# Nanobody substitutions against a Paenibacillus DUF2004 domain-containing protein

Target: MTLFEELVNLLGNNVEIATIEGTEKLFQAFVEKYPVTRWGRIDWGVLKEKYETASIEGAAEIIDTKLKNSRLQKVNVLWNYSDAPSVQVELDQVINFIDDFITVGSDTWIVGLDFSFVIEFFHEGEITLGFLSL

Starting nanobody, numbered sequentially along the chain: QVQLAESGGGLVQPGGSLRLSCSASGGIFILNEMGWYRQAPGKQRELVASISAGTSGTTNYADSVKGRFTISRDNVEKRVYLEMNNLKPEDTAVYYCNAFGPGGEYWGQGTQVTVSS

Predicted complex (target, then binder):
């Protein structure tokens, strides 16, 4: 059983799983909004509004402040792992099970449905949030 | 793991044209920088052209091929192309598709291009 399968089993009916084709389209839309470097991480040097934090709780605090939205909003989760399709899930579920989400792939991106924000968990341990002016 | 397969090589007369194609599988294609390299007998492998990850379409070319070669990518079909025009004998080499991105660097097996009368 893969770590992705374990995560899906843990979440049960709280997760929607994209198709492989849907995941590819989501990645295309993602990189159009958040340019990436040749190493496959967000090019944080070109984003105007970004924040670094040491913890997911810090990330959630920044989101609460910046977006004034509940953690019940849906997000897409993308992994740097080709065998894991993206999933759609409430942000609160991601926060509650963050260790299970970030182990599926080497890097994890949590992105708002409208792409207005992203949280990047990079394999070296950095946590960075970005916000787009819509 | 990214897997790459080249096609489109062959024999062509000087001044002729060829179009190379590279199909990619595995990995997350759009996150990879793609490129074409070549190696002539007795020489080191050299960059011919590269195209950035994502959708920006930023390209880079070796000086020896600028104006004659065009790299492009199709993110839907997961393919990279090299259109080679006004070919010269010095373009004779094995051409390799290259991917660089998450998980590292990957190479195809190569396709032979021979420019000769």
């Amino acid at each position: 059983m893969t770590l992705f399968e374990e995560l899906v089993n843990l979440l049960g009916n709280n997760v929607e799983i994209a198709t492989i084709e849907g995941t590819e389209k989501l990645f295309q839309a993602f990189v159009e909004k958040y340019p990436v470097t040749r190493w496959g991480r967000i090019d944080w040097g070109v984003l105007k509004e970004k924040y670094e934090t040491a913890s997911i709780e810090g990330a959630a605090e920044i989101i609460d402040t910046k977006l004034k939205n509940s953690r019940l909003q849906k997000v897409n989760v993308l992994w740097n792992y080709s065998d894991a399709p993206s999933v759609q899930v409430e942000l609160d579920q991601v926060i509650n099970f963050i260790d299970d989400f970030i182990t599926v792939g080497s890097d994890t991106w949590i992105v708002g449905l409208d792409f207005s924000f992203v949280i990047e968990f990079f394999h070296e341990g950095e946590i960075t949030l970005g916000f787009l002016s819509l | 793991q990214v897997q790459l397969a080249e096609s489109g090589g062959g024999l062509v007369q000087p001044g002729g044209s060829l179009r190379l194609s590279c199909s990619a599988s595995g990995g997350i294609f759009i996150l990879n920088e793609m490129g074409w390299y070549r190696q002539a007998p007795g020489k080191q492998r050299e960059l011919v052209a590269s195209i950035s990850a994502g959708t920006s379409g930023t390209t880079n070319y070796a000086d020896s091929v600028k104006g004659r070669f065009t790299i492009s990518r199709d993110n839907v079909e997961k393919r990279v192309y090299l259109e080679m025009n006004n070919l010269k004998p010095e373009d004779t080499a094995v051409y390799y598709c290259n991917a660089f991105g998450p998980g590292g660097e990957y190479w195809g097996q190569g396709t032979q291009v021979t420019v000769s009368s």

All structures and binding effects described here are computed predictions, not experimental findings.

## CDR1 and the neighbouring loops

The first mutant changes binder Ile28 to Ala, Leu31 to Trp and Glu33 to Asp, all in CDR1. In the starting design, the first incumbent, Ile28 packs against target Phe27, Asn80 and Ser82, Leu31 meets target Val36, and Glu33 forms a salt bridge with target Arg38. Checked in silico, the mutant looks like a major downgrade. It has no reliable pose, so the substitution responsible cannot be identified.

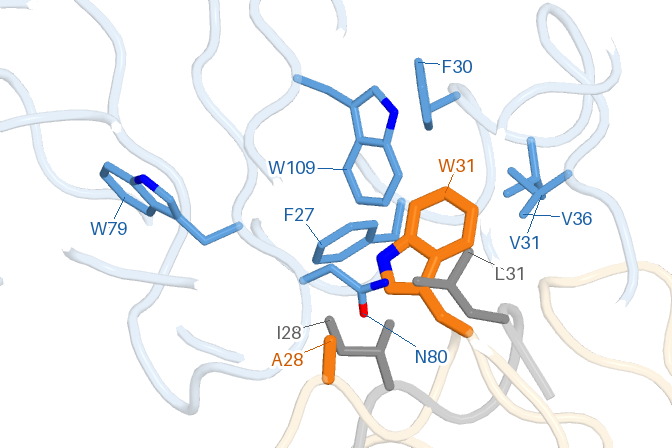
Binder Leu31 to Trp and Ile28 to Ala near target Phe27, Val36 and Asn80, with old side chains gray, new ones orange and target residues blue. The close-ups each come from a single predicted structure, whose polar contacts are dashed; the text goes by what most predictions agree on, which may be fewer bonds.

Binder Ile28 to Leu is paired with Ile30 to Phe, where the isoleucine rests on the target helix at Gln28 and Val31. The pair appears strongly detrimental to predicted binding. No dependable placement emerges. Both replacements are hydrophobic, suggesting that shape matters at one or both positions.

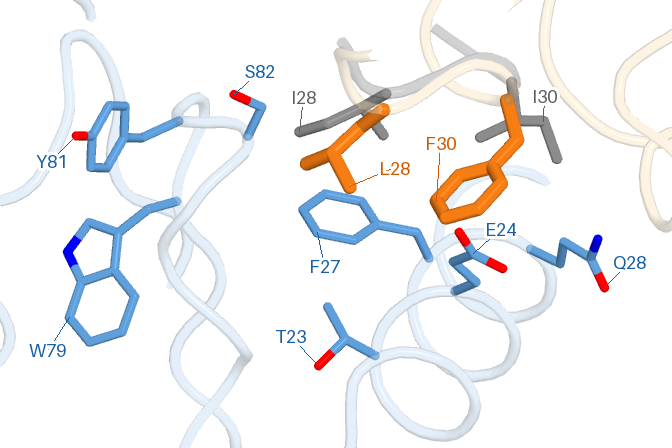
Binder Ile28 to Leu and Ile30 to Phe, with target Phe27, Gln28 and Ser82.

The next mutant takes binder Gly27, which grazes target Ser82, to Ile, and Leu31, beside target Val36, to Tyr. By the model's reckoning, it is a much weaker binder than the incumbent. Its pose is uncertain. An aromatic ring may crowd position 31, although Ile27 could also be responsible.

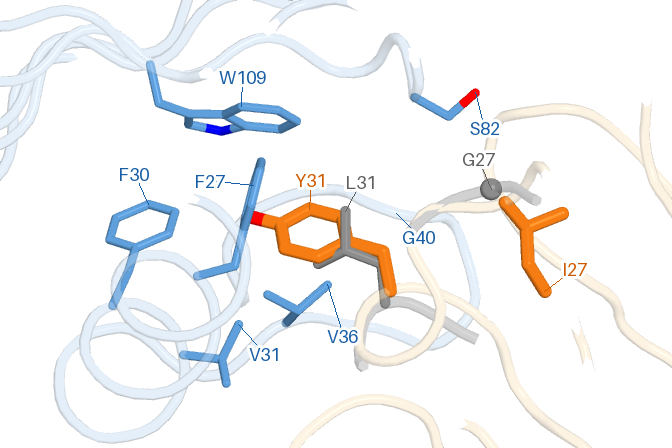
Binder Leu31 to Tyr and Gly27 to Ile, with target Phe27, Val36 and Ser82.

Binder Ile28 to Val shortens the side chain against target Phe27, while Ala53 to Arg enlarges a CDR2 residue that only brushes target Val36 and Thr37. Predicted affinity worsens sharply, and the model cannot settle on a complex. Lost packing at 28 is one possible cause, and a new positive charge near target Arg38 is another.

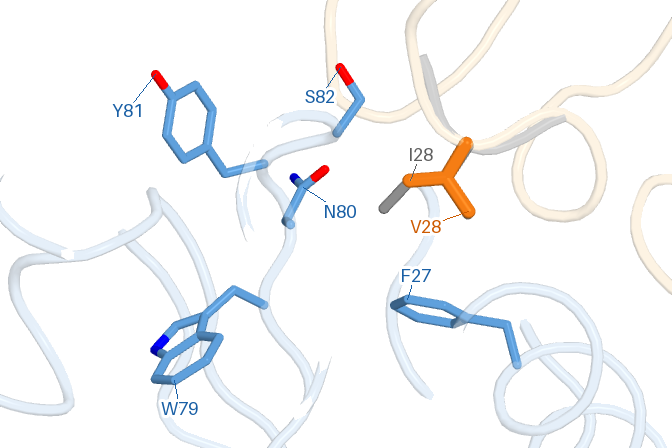
Binder Ile28 to Val, overlaid on the earlier design's pose, with target Phe27, Asn80 and Ser82.

Binder Leu31 to Arg and Ala53 to Ser, both at the target's Val36 loop, accompany Phe100 to His in CDR3, where the phenylalanine lies against target Arg38 and Trp39. With these installed, the binder is expected to be far inferior. No pose is trustworthy, but making both Leu31 and Phe100 polar plausibly sacrifices hydrophobic packing.

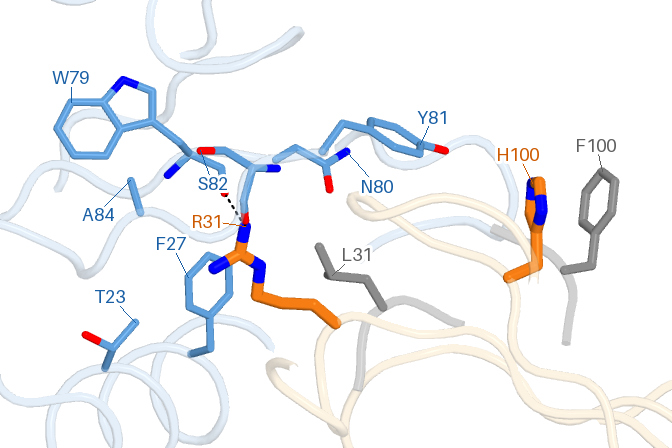
Binder Leu31 to Arg and Phe100 to His, with target Phe27, Trp79 and Asn80.

## CDR2, CDR3 and the target's helix and Arg38 loop

Binder Thr55 to His alters a CDR2 residue that leans on Glu32 of the target helix. This mutant is predicted to bind more weakly than the incumbent. Its placement is unreliable, leaving the cause open, but the loss belongs to histidine alone.

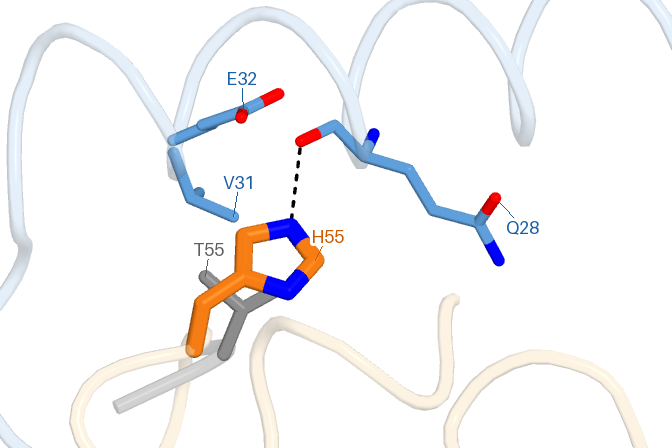
Binder Thr55 to His, with target Gln28, Val31 and Glu32.

Binder Thr58 to Asp, at a CDR2 position without steady target contact, is combined with Pro102 to Ser in CDR3, where the proline packs against target Gly40 and Asn80. In silico this looks like an upgrade, and both substitutions enter the incumbent. Ser102 makes a backbone-to-backbone hydrogen bond with target Trp39 and also hydrogen-bonds to target Asn80, while Asp58 stays out of contact. Serine offers a backbone NH and a hydroxyl that proline lacks, which may explain the gain, though neither substitution is tested alone.

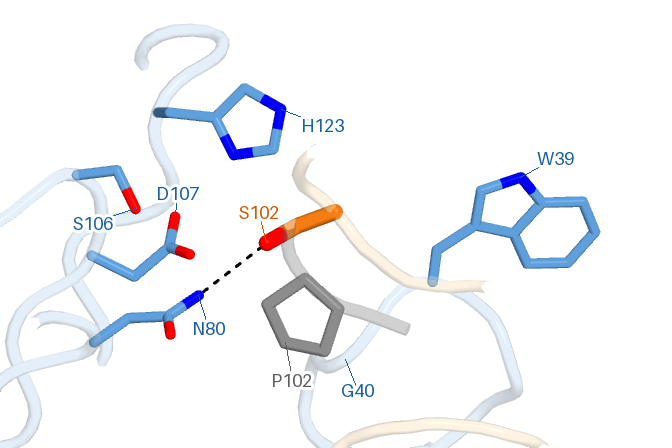
Binder Pro102 to Ser, with target Trp39, Gly40 and Asn80.

Binder Glu33 to Ala removes the partner of target Arg38, and Thr55 to His is tried again beside target Glu32. The combination appears detrimental to modelled binding. His55 packs against target Val31 and Glu32, but Ala33 scarcely reaches Arg38, and binder Phe100 loses that arginine too. Binder Ser52 and Ala53 engage it instead, and binder Leu31 gains target Phe27, apparently without making up for the salt bridge.

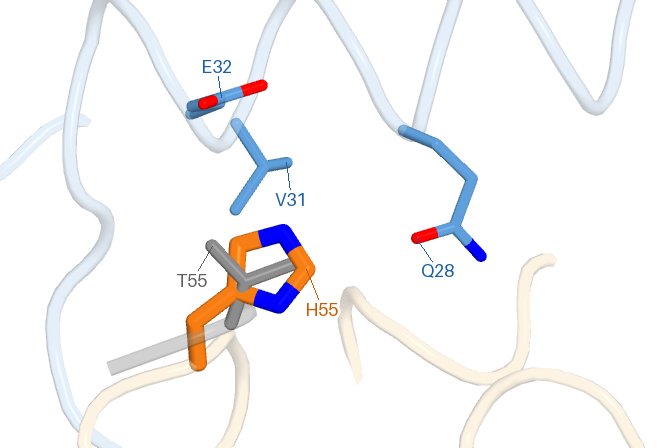
Binder Thr55 to His, with target Gln28, Val31 and Glu32.

## The contacts around target Phe27 and Arg38

Binder Ile28 to Ala and Leu31 to Trp return, now with Glu33 intact. In the incumbent, Ile28 retains its original partners and Leu31 touches target Val36 and Trp109. By the model's reckoning, the mutant binds far more weakly. It has no credible pose, so this pair is damaging even without Asp33, perhaps through a cavity at 28, crowding at 31, or both.

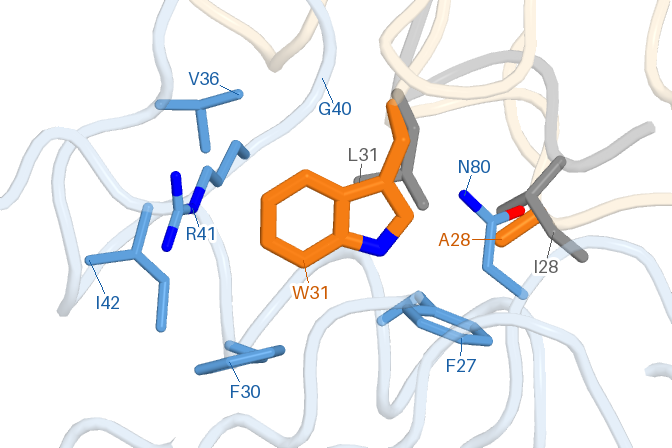
Binder Leu31 to Trp and Ile28 to Ala, with target Phe27, Val36 and Asn80.

Binder Glu33 to Ala is next made alone, deleting the carboxylate that pairs with target Arg38. Predicted affinity worsens. Ala33 now contacts target Trp39, and the earlier rearrangement recurs: Phe100 leaves target Arg38, binder Ser52 packs against it, binder Ala53 bonds to its backbone, and Leu31 reaches target Phe27. The glutamate therefore seems both to complement the arginine's charge and to position it against Phe100.

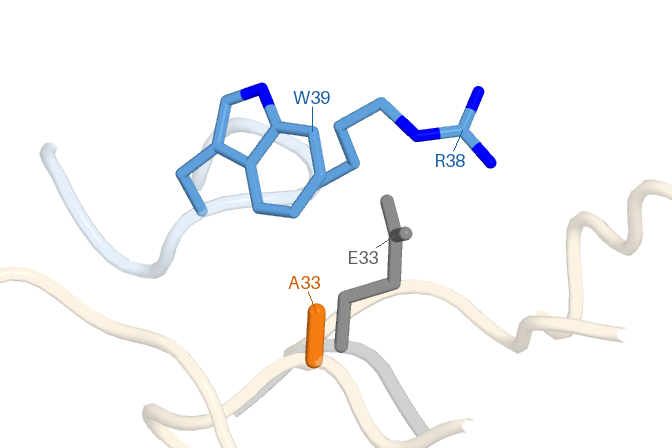
Binder Glu33 to Ala, with target Arg38 and Trp39.

Binder Ile28 to Ser, Ala53 to Asn and Phe100 to Val alter the contacts with target Phe27, Thr37 and Arg38, respectively. So equipped, the binder is expected to be greatly inferior. Ser28 keeps target Phe27 but loses Asn80 and Ser82, and Val100 retains only target Trp39. Asn53 hydrogen-bonds to the target Thr37 backbone and Leu31 gains target Phe27, but the packing lost by the smaller side chains probably outweighs these additions.

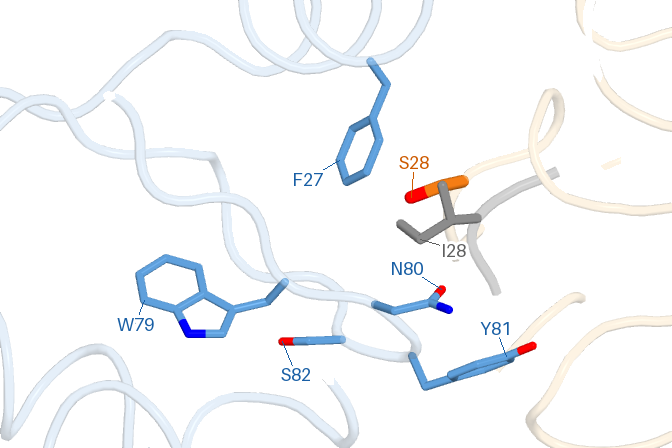
Binder Ile28 to Ser, with target Phe27, Asn80 and Ser82.

Binder Glu33 to Asp, Phe100 to Tyr and Gly101 to Glu all surround target Arg38; the glycine only lightly touches it and Trp39. The mutant is computed to bind much more weakly than the incumbent. Asp33 preserves the salt bridge and Glu101 hydrogen-bonds to target Asn80, while Tyr100 keeps target Trp39 but loses Arg38. That loss may contribute, but the contacts do not account for so large a drop.

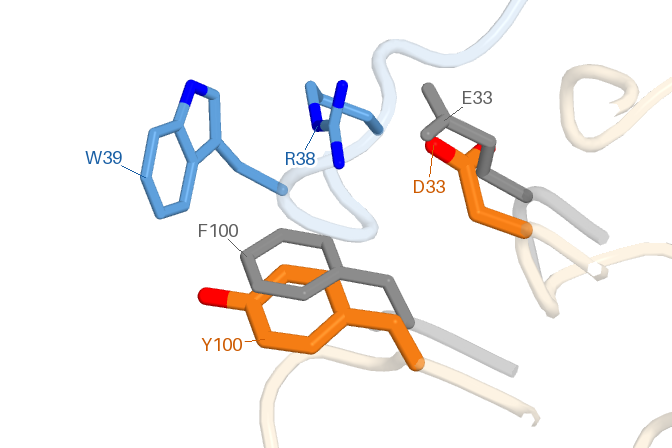
Binder Phe100 to Tyr and Glu33 to Asp, with target Arg38 and Trp39.

## The surface around target Val36

Binder Leu31 to Gln replaces the residue against target Val36 and Trp109, and Ala53 to Ile adds bulk at the fringe of target Val36 and Thr37. The modelled result looks like a severe downgrade, with no well-defined complex. A polar amide may suit the hydrophobic site poorly, or position 53 may lack room for isoleucine.

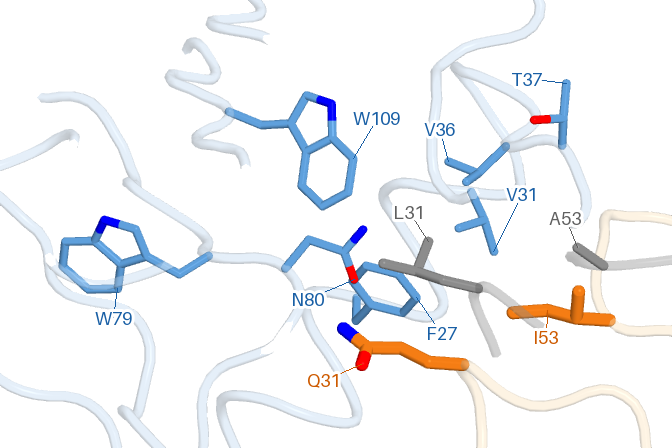
Binder Leu31 to Gln and Ala53 to Ile, with target Val36, Thr37 and Trp109.

Binder Asn32 to Leu changes a CDR1 residue that has no persistent contact with the target. It appears beneficial to predicted binding and is carried forward. Leu32 makes no steady contact either, so the interface offers no explanation, although an effect on CDR1 conformation is conceivable.

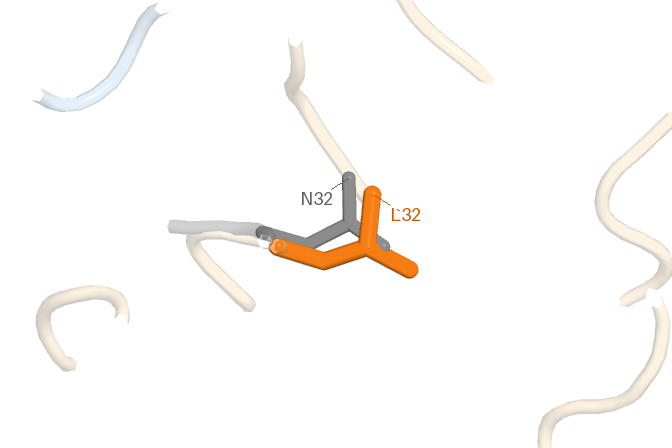
Binder Asn32 to Leu, with no target residue near enough to draw.

Binder Gly27 to Gln, Leu31 to Val and Thr55 to Leu replace residues that respectively skim target Ser82, pack against target Val36 and Trp109, and meet target Glu32. By the model's reckoning, the mutant is a stronger binder, and it becomes the incumbent. Gln27 packs against target Asn80, Val31 keeps only target Val36, and Leu55 spans target Val31 and Glu32. New hydrogen bonds link the backbones of binder Gly26, Ile28 and Gly101 to target Ser82, Asn80 and Arg38, respectively, while Ile28 leaves target Ser82 and Ser102 releases target Asn80. The loops may sit more snugly, but no single substitution can be credited.

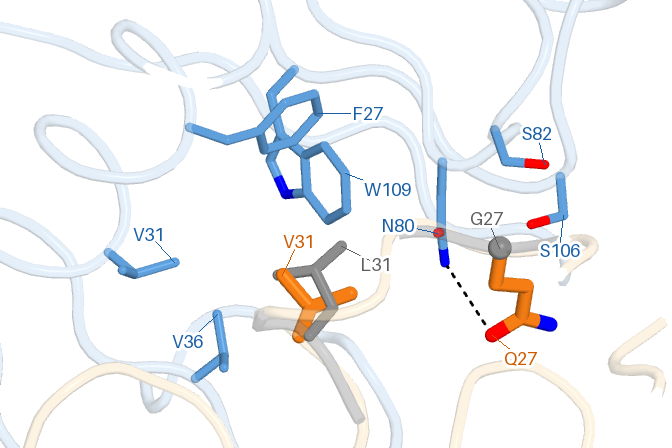
Binder Leu31 to Val and Gly27 to Gln, with target Val36, Asn80 and Ser82.

Binder Val31 to Leu restores the longer side chain at target Val36, and Phe100 to Glu replaces the ring against target Arg38 and Trp39. Predicted affinity worsens. Leu31 reaches target Phe27, Val36, Gly40 and Trp109, Glu100 packs against and hydrogen-bonds to target Trp39, and Ser102 bonds to target Ser106. However, position 100 no longer touches target Arg38, and Gly101 loses its backbone bond there. A looser hold on this loop is a plausible cause, though the substitutions are not separated.

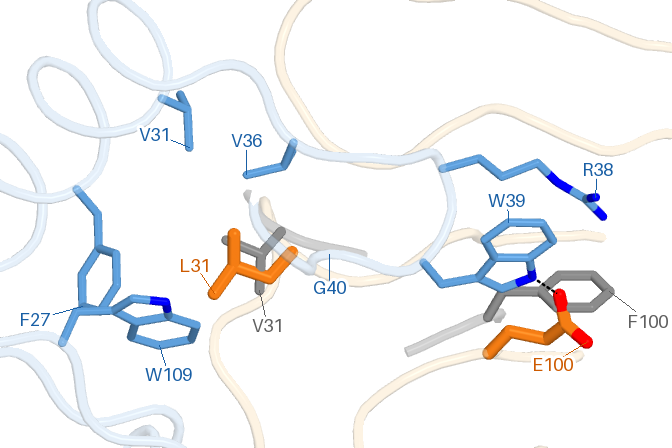
Binder Val31 to Leu and Phe100 to Glu, with target Val36, Arg38 and Trp39.

## The complete interface

The best design carries Gly27 to Gln, Leu31 to Val, Asn32 to Leu, Thr55 to Leu, Thr58 to Asp and Pro102 to Ser. It is predicted to bind far better than the starting nanobody, with a confidently modelled interface.

Final sequence: QVQLAESGGGLVQPGGSLRLSCSASGQIFIVLEMGWYRQAPGKQRELVASISAGLSGDTNYADSVKGRFTISRDNVEKRVYLEMNNLKPEDTAVYYCNAFGSGGEYWGQGTQVTVSS

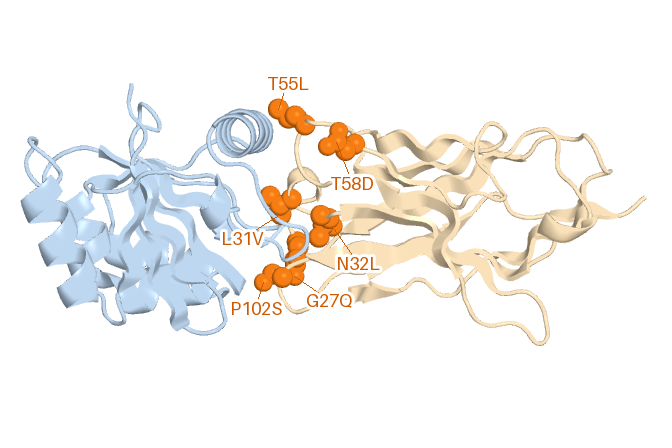
The final complex, with the target pale blue, the binder pale orange and side chains that differ from the start as orange spheres.

The predictions favor holding target Arg38 with an acidic residue at binder 33 and a phenylalanine at 100, which also covers target Trp39. They favor aliphatic binder side chains elsewhere: Ile28 against target Phe27, Asn80 and Tyr81, Ile30 and Leu55 along the target helix, and a compact Val31 against target Val36. Polar contacts complete the site through the binder backbone at 26, 28 and 101, binder Ser102, finally bonded to target Asp107 and His123, and the untested salt bridge from framework Lys78 to target Glu24. Binder Leu32 is favored despite making no steady contact.

Single substitutions argue against binder Ala33 and His55. Combined substitutions argue, less specifically, against replacing Ile28, Ala53 or Phe100, and against aromatic or polar side chains at 31.